Substitutions in a minibinder against a thioesterase family protein

The target is a thioesterase family protein from Epsilonproteobacteria.

Target sequence: MKIRVYYEDVDIGGVVYHSKYLNFCERARSELFFENRKSPVYKEYHFVVKELKASYLKPAFFGDLLEVKTQLQQTKGARIQLLQTVCKDEDPIFKIEIELVCMKGLKPAKIPHYFLEVFDR

Starting binder sequence: GALPPMTRYVRFEDGGRGFSARIDVRGPVRNLYVRAENDYLSRSLWDRFLDELHEILRRVDREVARRRAEAEEEEEEEQ

In silico complex, binder last:
């Protein structure tokens, strides 16, 4: 997924806010579902964050064109682990390893096949 | 010389639920580790975490810059 850095994404020095990388990655996760005519929210099911490891490798600046790549690492029961990389000109500048938990209402639940079909393609 | 690694811990709470975070600084790289402390995460905690993350990391960056400036001044005085 391609993202252009705009004024709303940067501080006074033109450097992308650290929290914006997490927002870019969240959009990319949702876009995987939308591109397959699905949604990250389905019936009573949705995802919540359990844990993450993020590495801020290099800054990005106003006007940069970034690409977010999302890779499935593992699924197990209610849990899904993803690796997401933000690149500028094929150079990684930010990486996140994230574990999500599928929820049915207020409780963890086995991930429906509805969500898993996104990764079969 | 190189500055020693720095680690900072931060915690966010909402009604006994929360995130805990660890930030490791090694040279130009910042590593952030976040874990939910309970079985579920509220959307409000996640949004609050995102709102505060930028300022937390800015403070970390200022502290790193301060330590580097102090180390450079010490080296100049010794020469």
């Amino acid at each position: 997924m391609k993202i252009r850095v705009y004024y709303e994404d940067v501080d006074i020095g033109g450097v992308v806010y650290h929290s914006k990388y997490l927002n870019f990655c969240e959009r990319a996760r949702s876009e995987l579902f939308f591109e397959n005519r699905k949604s990250p929210v389905y019936k009573e099911y949705h995802f919540v964050v359990k844990e993450l490891k993020a590495s801020y490798l290099k800054p990005a600046f106003f006007g940069d064109l970034l690409e977010v790549k999302t890779q499935l690492q593992q699924t197990k029961g209610a849990r899904i682990q993803l690796l997401q990389t933000v690149c500028k000109d094929e150079d990684p500048i930010f990486k996140i390893e994230i574990e999500l938990v599928c929820m049915k209402g207020l409780k963890p639940a086995k991930i429906p096949h509805y969500f898993l079909e996104v990764f079969d393609r | 010389g190189a500055l020693p690694p720095m680690t900072r811990y931060v915690r966010f709470e909402d009604g006994g639920r929360g995130f805990s975070a660890r930030i490791d600084v090694r040279g130009p790289v910042r590593n952030l580790y976040v874990r939910a402390e309970n079985d579920y995460l509220s959307r409000s905690l996640w949004d609050r975490f995102l709102d505060e993350l930028h300022e937390i990391l800015r403070r970390v960056d200022r502290e790193v810059a301060r330590r580097r400036a102090e180390a450079e001044e010490e080296e100049e005085e010794e020469q």

All structures and outcomes here are computed, so each change in binding is a prediction rather than a measurement.

What happens on changing leucine 32 to phenylalanine, in the binder's third strand? The candidate ranks worse than its parent, the best design so far. Leu32 rests against target Leu52, Ala54 and Tyr56. Phe32 meets target His18 and Tyr56, and its backbone hydrogen bond moves from Ala54 to Tyr56. The strand slips along the target, perhaps to accommodate the ring.

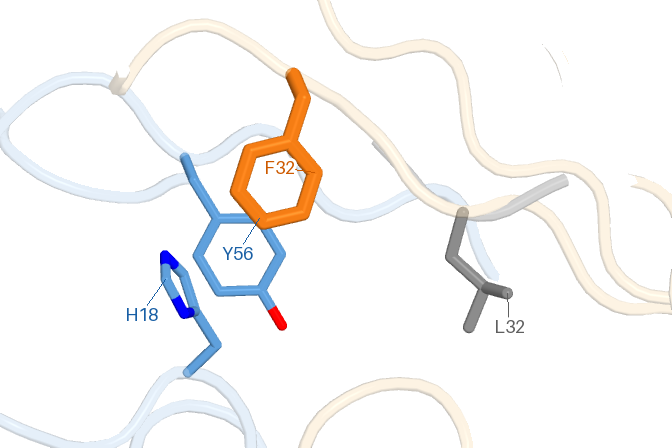
Leucine 32 to phenylalanine near target His18 and Tyr56, with the old binder overlaid on the new pose (old side chain gray, new orange, target blue). In every panel, a dashed line is a polar contact in that particular model; the text goes by what most predictions agree on, which may be fewer bonds.

What about asparagine 31 to tyrosine and valine 34 to proline in that strand, with phenylalanine 49 to valine in the first helix? Binding is predicted to be worse, and the binder cannot be placed reliably. Proline cannot donate a backbone hydrogen bond, which may disrupt pairing with target Leu52, but no substitution is isolated.

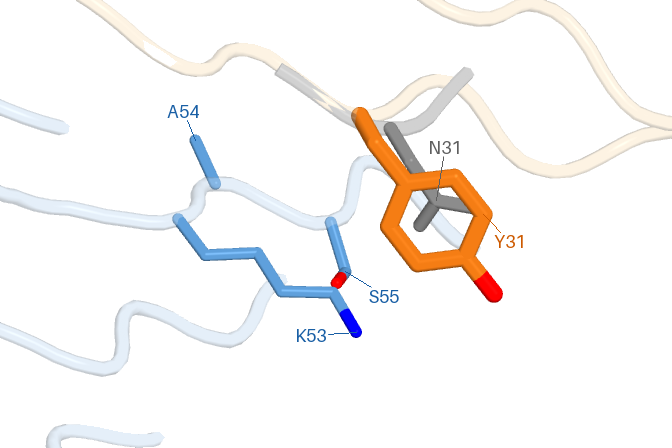
Asparagine 31 to tyrosine beside target Lys53, Ala54 and Ser55.

How does tryptophan 46 to methionine fare in the helix? It is predicted to be neutral, and the parent stays. Trp46 lies against target Val49 and Leu52, which methionine only grazes. The contacts do not explain why this costs nothing apparent.

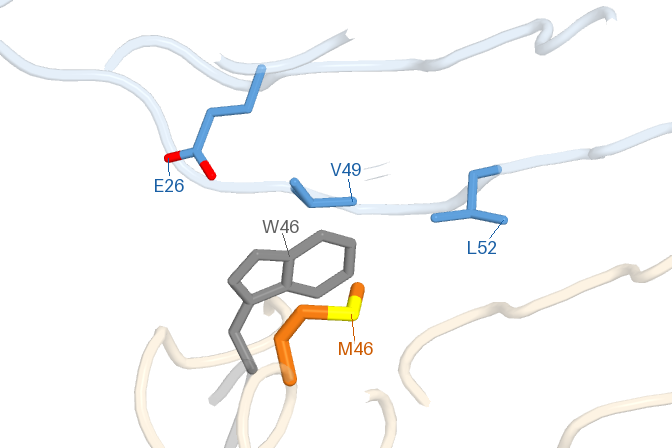
Tryptophan 46 to methionine near target Glu26, Val49 and Leu52.

And leucine 57 to phenylalanine, farther along the helix? This candidate ranks better and becomes the parent. Both side chains contact target His18 and Tyr56, but an aromatic ring may fit those rings more closely. The gain comes although binder His54 loses its hydrogen bond to the backbone of target His18.

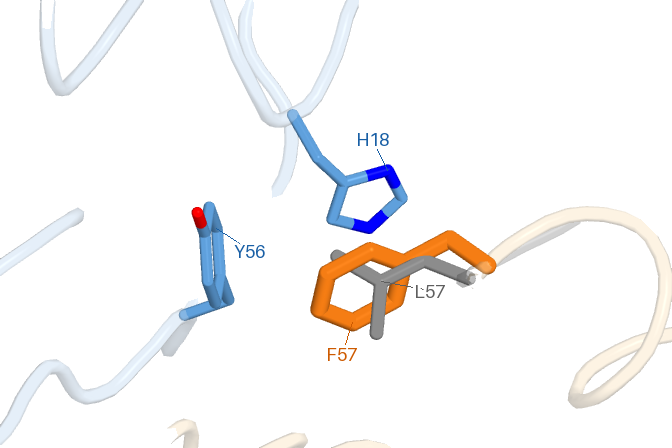
Leucine 57 to phenylalanine beside target His18 and Tyr56.

What follows from valine 29 to tyrosine and leucine 32 to isoleucine in the strand, plus aspartate 39 to glutamine in the following loop? The candidate is expected to be a weaker binder. Tyr29 makes fuller contact with target Leu57 and Ile32 keeps the strand pairing, but Gln39 loses a backbone hydrogen bond to target Lys50. That loss is one possible cause.

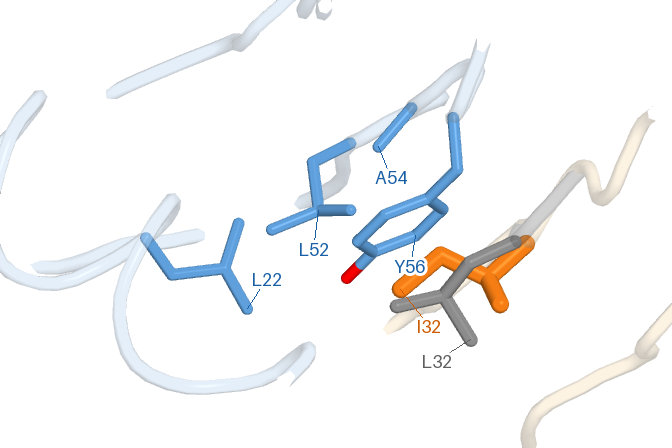
Leucine 32 to isoleucine among target Leu22, Leu52, Ala54 and Tyr56.

What does tyrosine 33 to aspartate do in the strand? It ranks about the same and is not kept. Either residue leans on target Lys53, suggesting that the ring is dispensable and that a negative charge adds little.

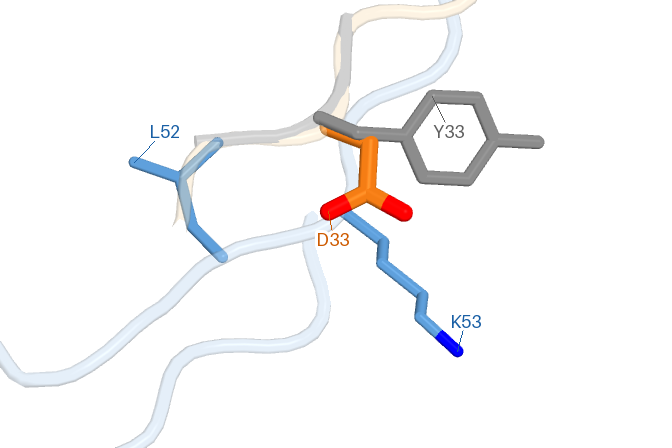
Tyrosine 33 to aspartate near target Leu52 and Lys53.

How about valine 34 to lysine, next door? This is predicted to be strongly deleterious. Val34 pairs with the backbone of target Leu52 and nestles against that residue, whereas lysine leaves no dependable binding arrangement. Burying a long, charged side chain among hydrophobic neighbors is the likely problem.

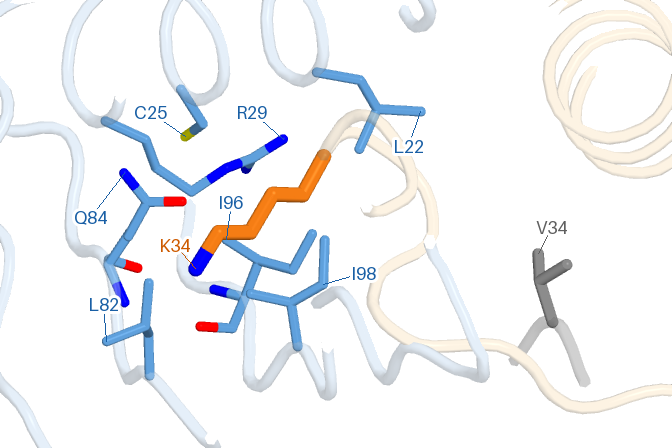
Valine 34 to lysine, overlaid on the earlier pose, near target Leu22, Cys25, Leu82, Ile96 and Ile98.

What comes of proline 28 to phenylalanine before the strand, tyrosine 33 to tryptophan and tryptophan 46 to valine? The candidate ranks far worse, and its placement is uncertain. In the parent, Trp46 spans target Leu22, Val49 and Leu52. Valine may be too short to cover this patch, though either new ring could also contribute.

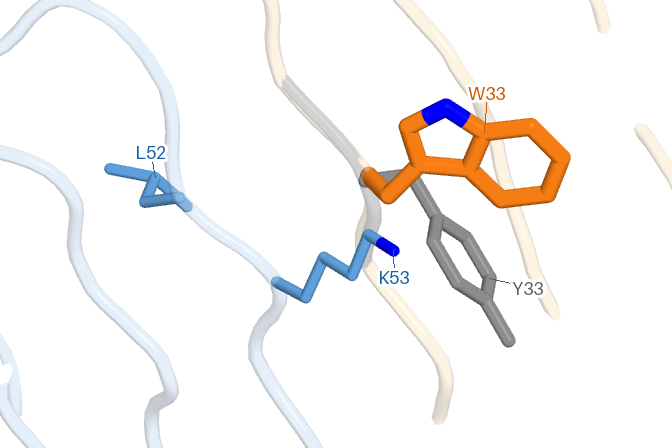
Tyrosine 33 to tryptophan beside target Leu52 and Lys53.

How do aspartate 39 to glutamine, phenylalanine 49 to proline and histidine 54 to asparagine fare together? They are predicted to be deleterious. Asn54 adds hydrogen bonds to target His18 and Ser19, but Gln39 again loses the bond to target Lys50, and Pro49 may distort the helix. New hydrogen bonds do not guarantee a net gain.

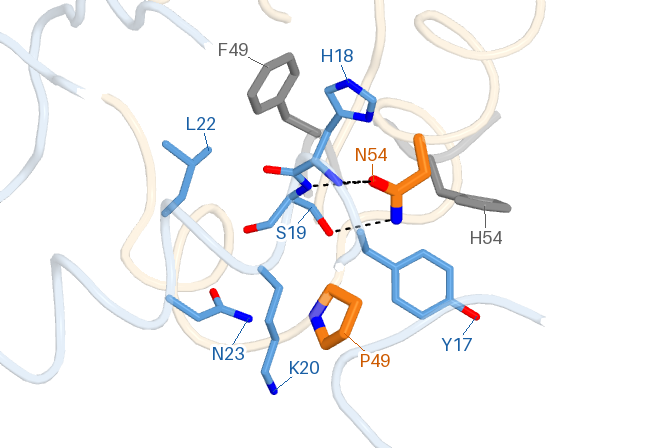
Histidine 54 to asparagine and phenylalanine 49 to proline near target Tyr17, His18, Ser19 and Leu22.

What about aspartate 39 to glycine, in the loop? The candidate is predicted to bind better and takes over as parent. The backbone hydrogen bond to target Lys50 persists, so this residue's contacts do not explain the gain. Glycine may let the loop turn with less strain.

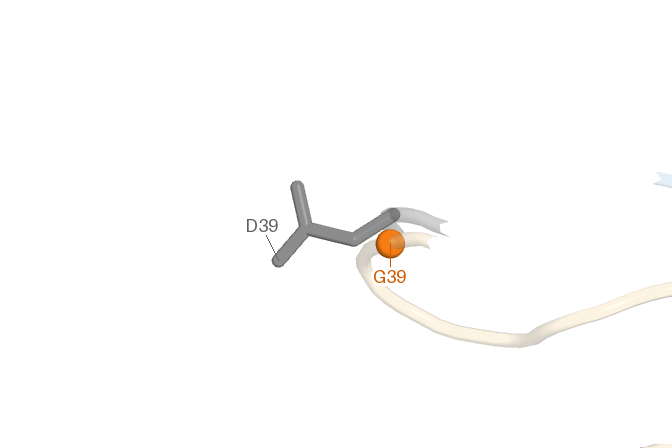
Aspartate 39 to glycine, with no target residue close enough to draw.

What results from proline 28 to aspartate, alanine 36 to valine in the strand, and tryptophan 46 to phenylalanine? A weaker binder is expected. Asp28 only skims the target and Val36 stays paired with target Lys50. Phe46, however, makes no lasting contact, and binder Phe49 loses its contact with target Leu22, so the helix may be less well seated.

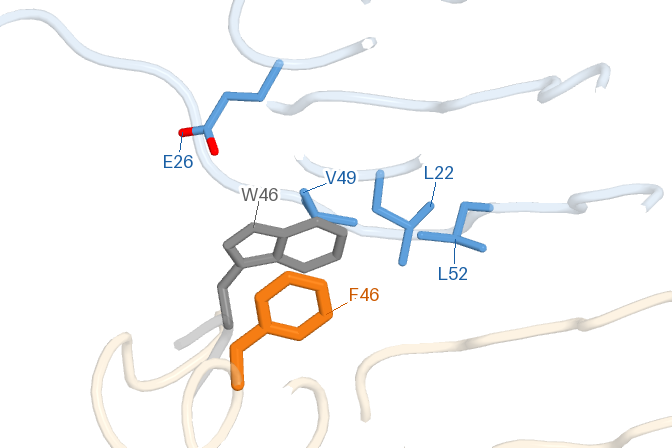
Tryptophan 46 to phenylalanine near target Leu22, Glu26, Val49 and Leu52.

And tryptophan 46 to phenylalanine alone? It ranks worse, so this substitution could account for the preceding result. Phe46 reaches target Leu52 but not Leu22 or Val49, and binder Phe49 again loses Leu22. Since methionine is tolerated in the starting design, shape and flexibility may matter as well as size.

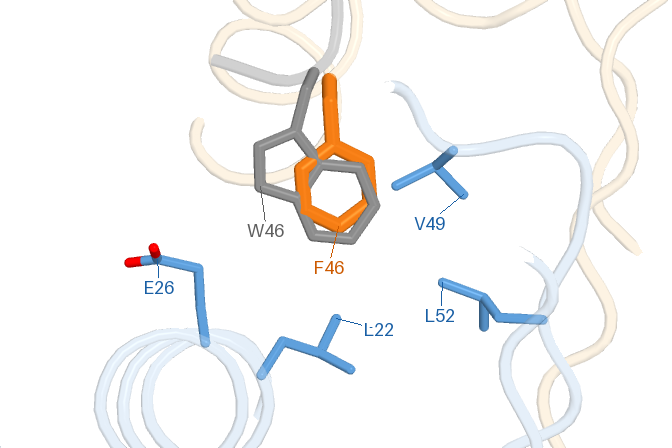
Tryptophan 46 to phenylalanine alone, with target Leu22, Glu26, Val49 and Leu52.

What of asparagine 31 to tryptophan, leucine 41 to methionine in the loop, and tryptophan 46 to methionine? Predicted binding is far worse. Trp31 touches target Ser55 without the former hydrogen bond, Met41 preserves the contacts with target Val49, and Met46 loses target Leu22 and Leu52. Given its earlier neutral result, Met46 cannot simply take the blame.

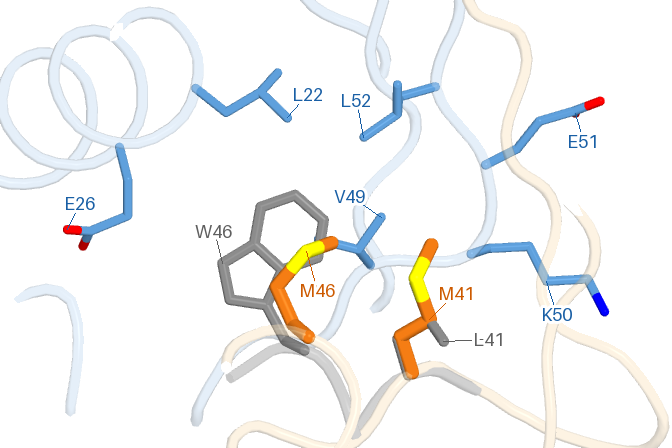
Tryptophan 46 to methionine and leucine 41 to methionine near target Leu22, Val49 and Leu52.

How does the binder respond to tyrosine 40 to aspartate in the loop, with phenylalanine 49 to leucine and leucine 53 to tyrosine in the helix? It ranks far worse. Tyr40 fits among target Val48, Lys50, Val101, Met103 and Pro108, of which aspartate retains only Val48. The helix substitutions give up contacts with target Leu22 and Ser19. A small, charged residue probably suits the largely hydrophobic site poorly, but the losses cannot be separated.

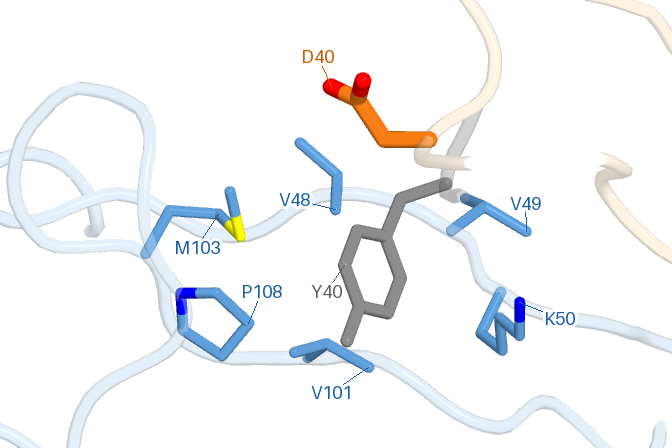
Tyrosine 40 to aspartate among target Val48, Lys50, Val101, Met103 and Pro108.

What happens with proline 28 to aspartate, arginine 30 to lysine and asparagine 31 to histidine, around the strand's start? The combination is predicted to be beneficial and is carried forward. Lys30 keeps the pairing with target Tyr56 and adds contact with His18, His31 maintains the hydrogen bond to target Ser55, and Asp28 remains peripheral. The added contact may help, though the credit belongs to the set.

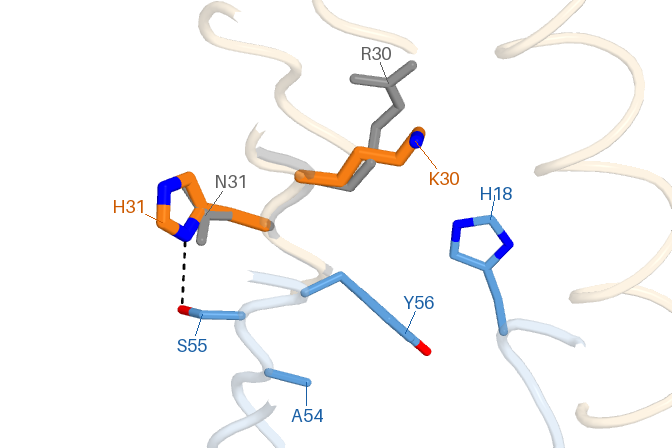
Arginine 30 to lysine and asparagine 31 to histidine beside target His18, Ser55 and Tyr56.

What does leucine 32 to glutamine do in the strand? The candidate is predicted to bind worse. Gln32 stays paired with target Ala54 and gains a hydrogen bond to Tyr56, but loses contact with Leu52. The polar bond apparently does not repay the lost hydrophobic contact.

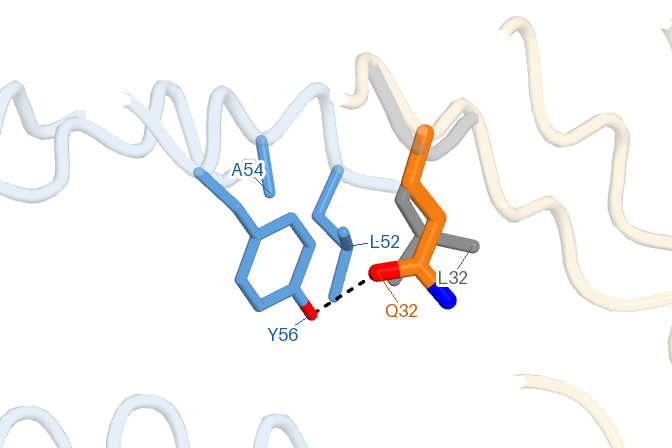
Leucine 32 to glutamine near target Leu52, Ala54 and Tyr56.

Which design ranks best overall? It combines leucine 57 to phenylalanine, aspartate 39 to glycine, proline 28 to aspartate, arginine 30 to lysine and asparagine 31 to histidine. Its interface is confidently modelled, and it is expected to be a far stronger binder than the starting design.

Final binder sequence: GALPPMTRYVRFEDGGRGFSARIDVRGDVKHLYVRAENGYLSRSLWDRFLDELHEIFRRVDREVARRRAEAEEEEEEEQ

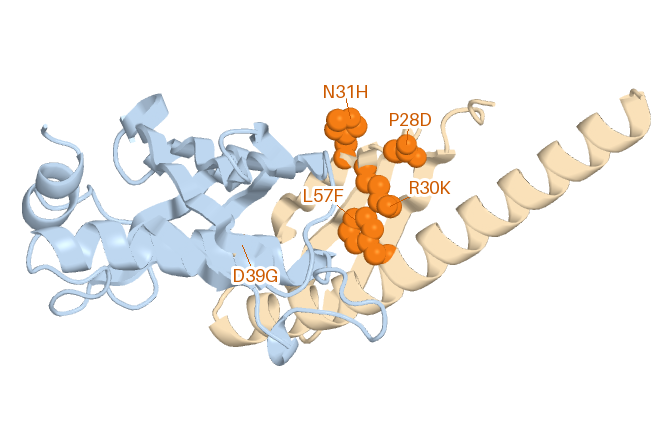
The final complex, with the target pale blue, the binder pale orange and side chains that differ from the start as orange spheres.

What does this target want from a binder? The predictions favor a strand whose positions 30, 32, 34 and 36 pair with the backbone of target Tyr56, Ala54, Leu52 and Lys50. They prefer aliphatic side chains at binder positions 32 and 34, and perhaps a hydrogen-bonding one at 31, while 33 accepts tyrosine or aspartate. In the loop they favor Gly39, with Tyr40 covering the hydrophobic site around target Met103. In the helix they favor Trp46 across target Leu22, Val49 and Leu52, and Phe57 against target His18 and Tyr56.

They argue against phenylalanine or glutamine at binder position 32, lysine at 34 and phenylalanine at 46. Prolines within the strand or helix and aspartate at 40 also look unfavorable, though that evidence comes only from combined substitutions.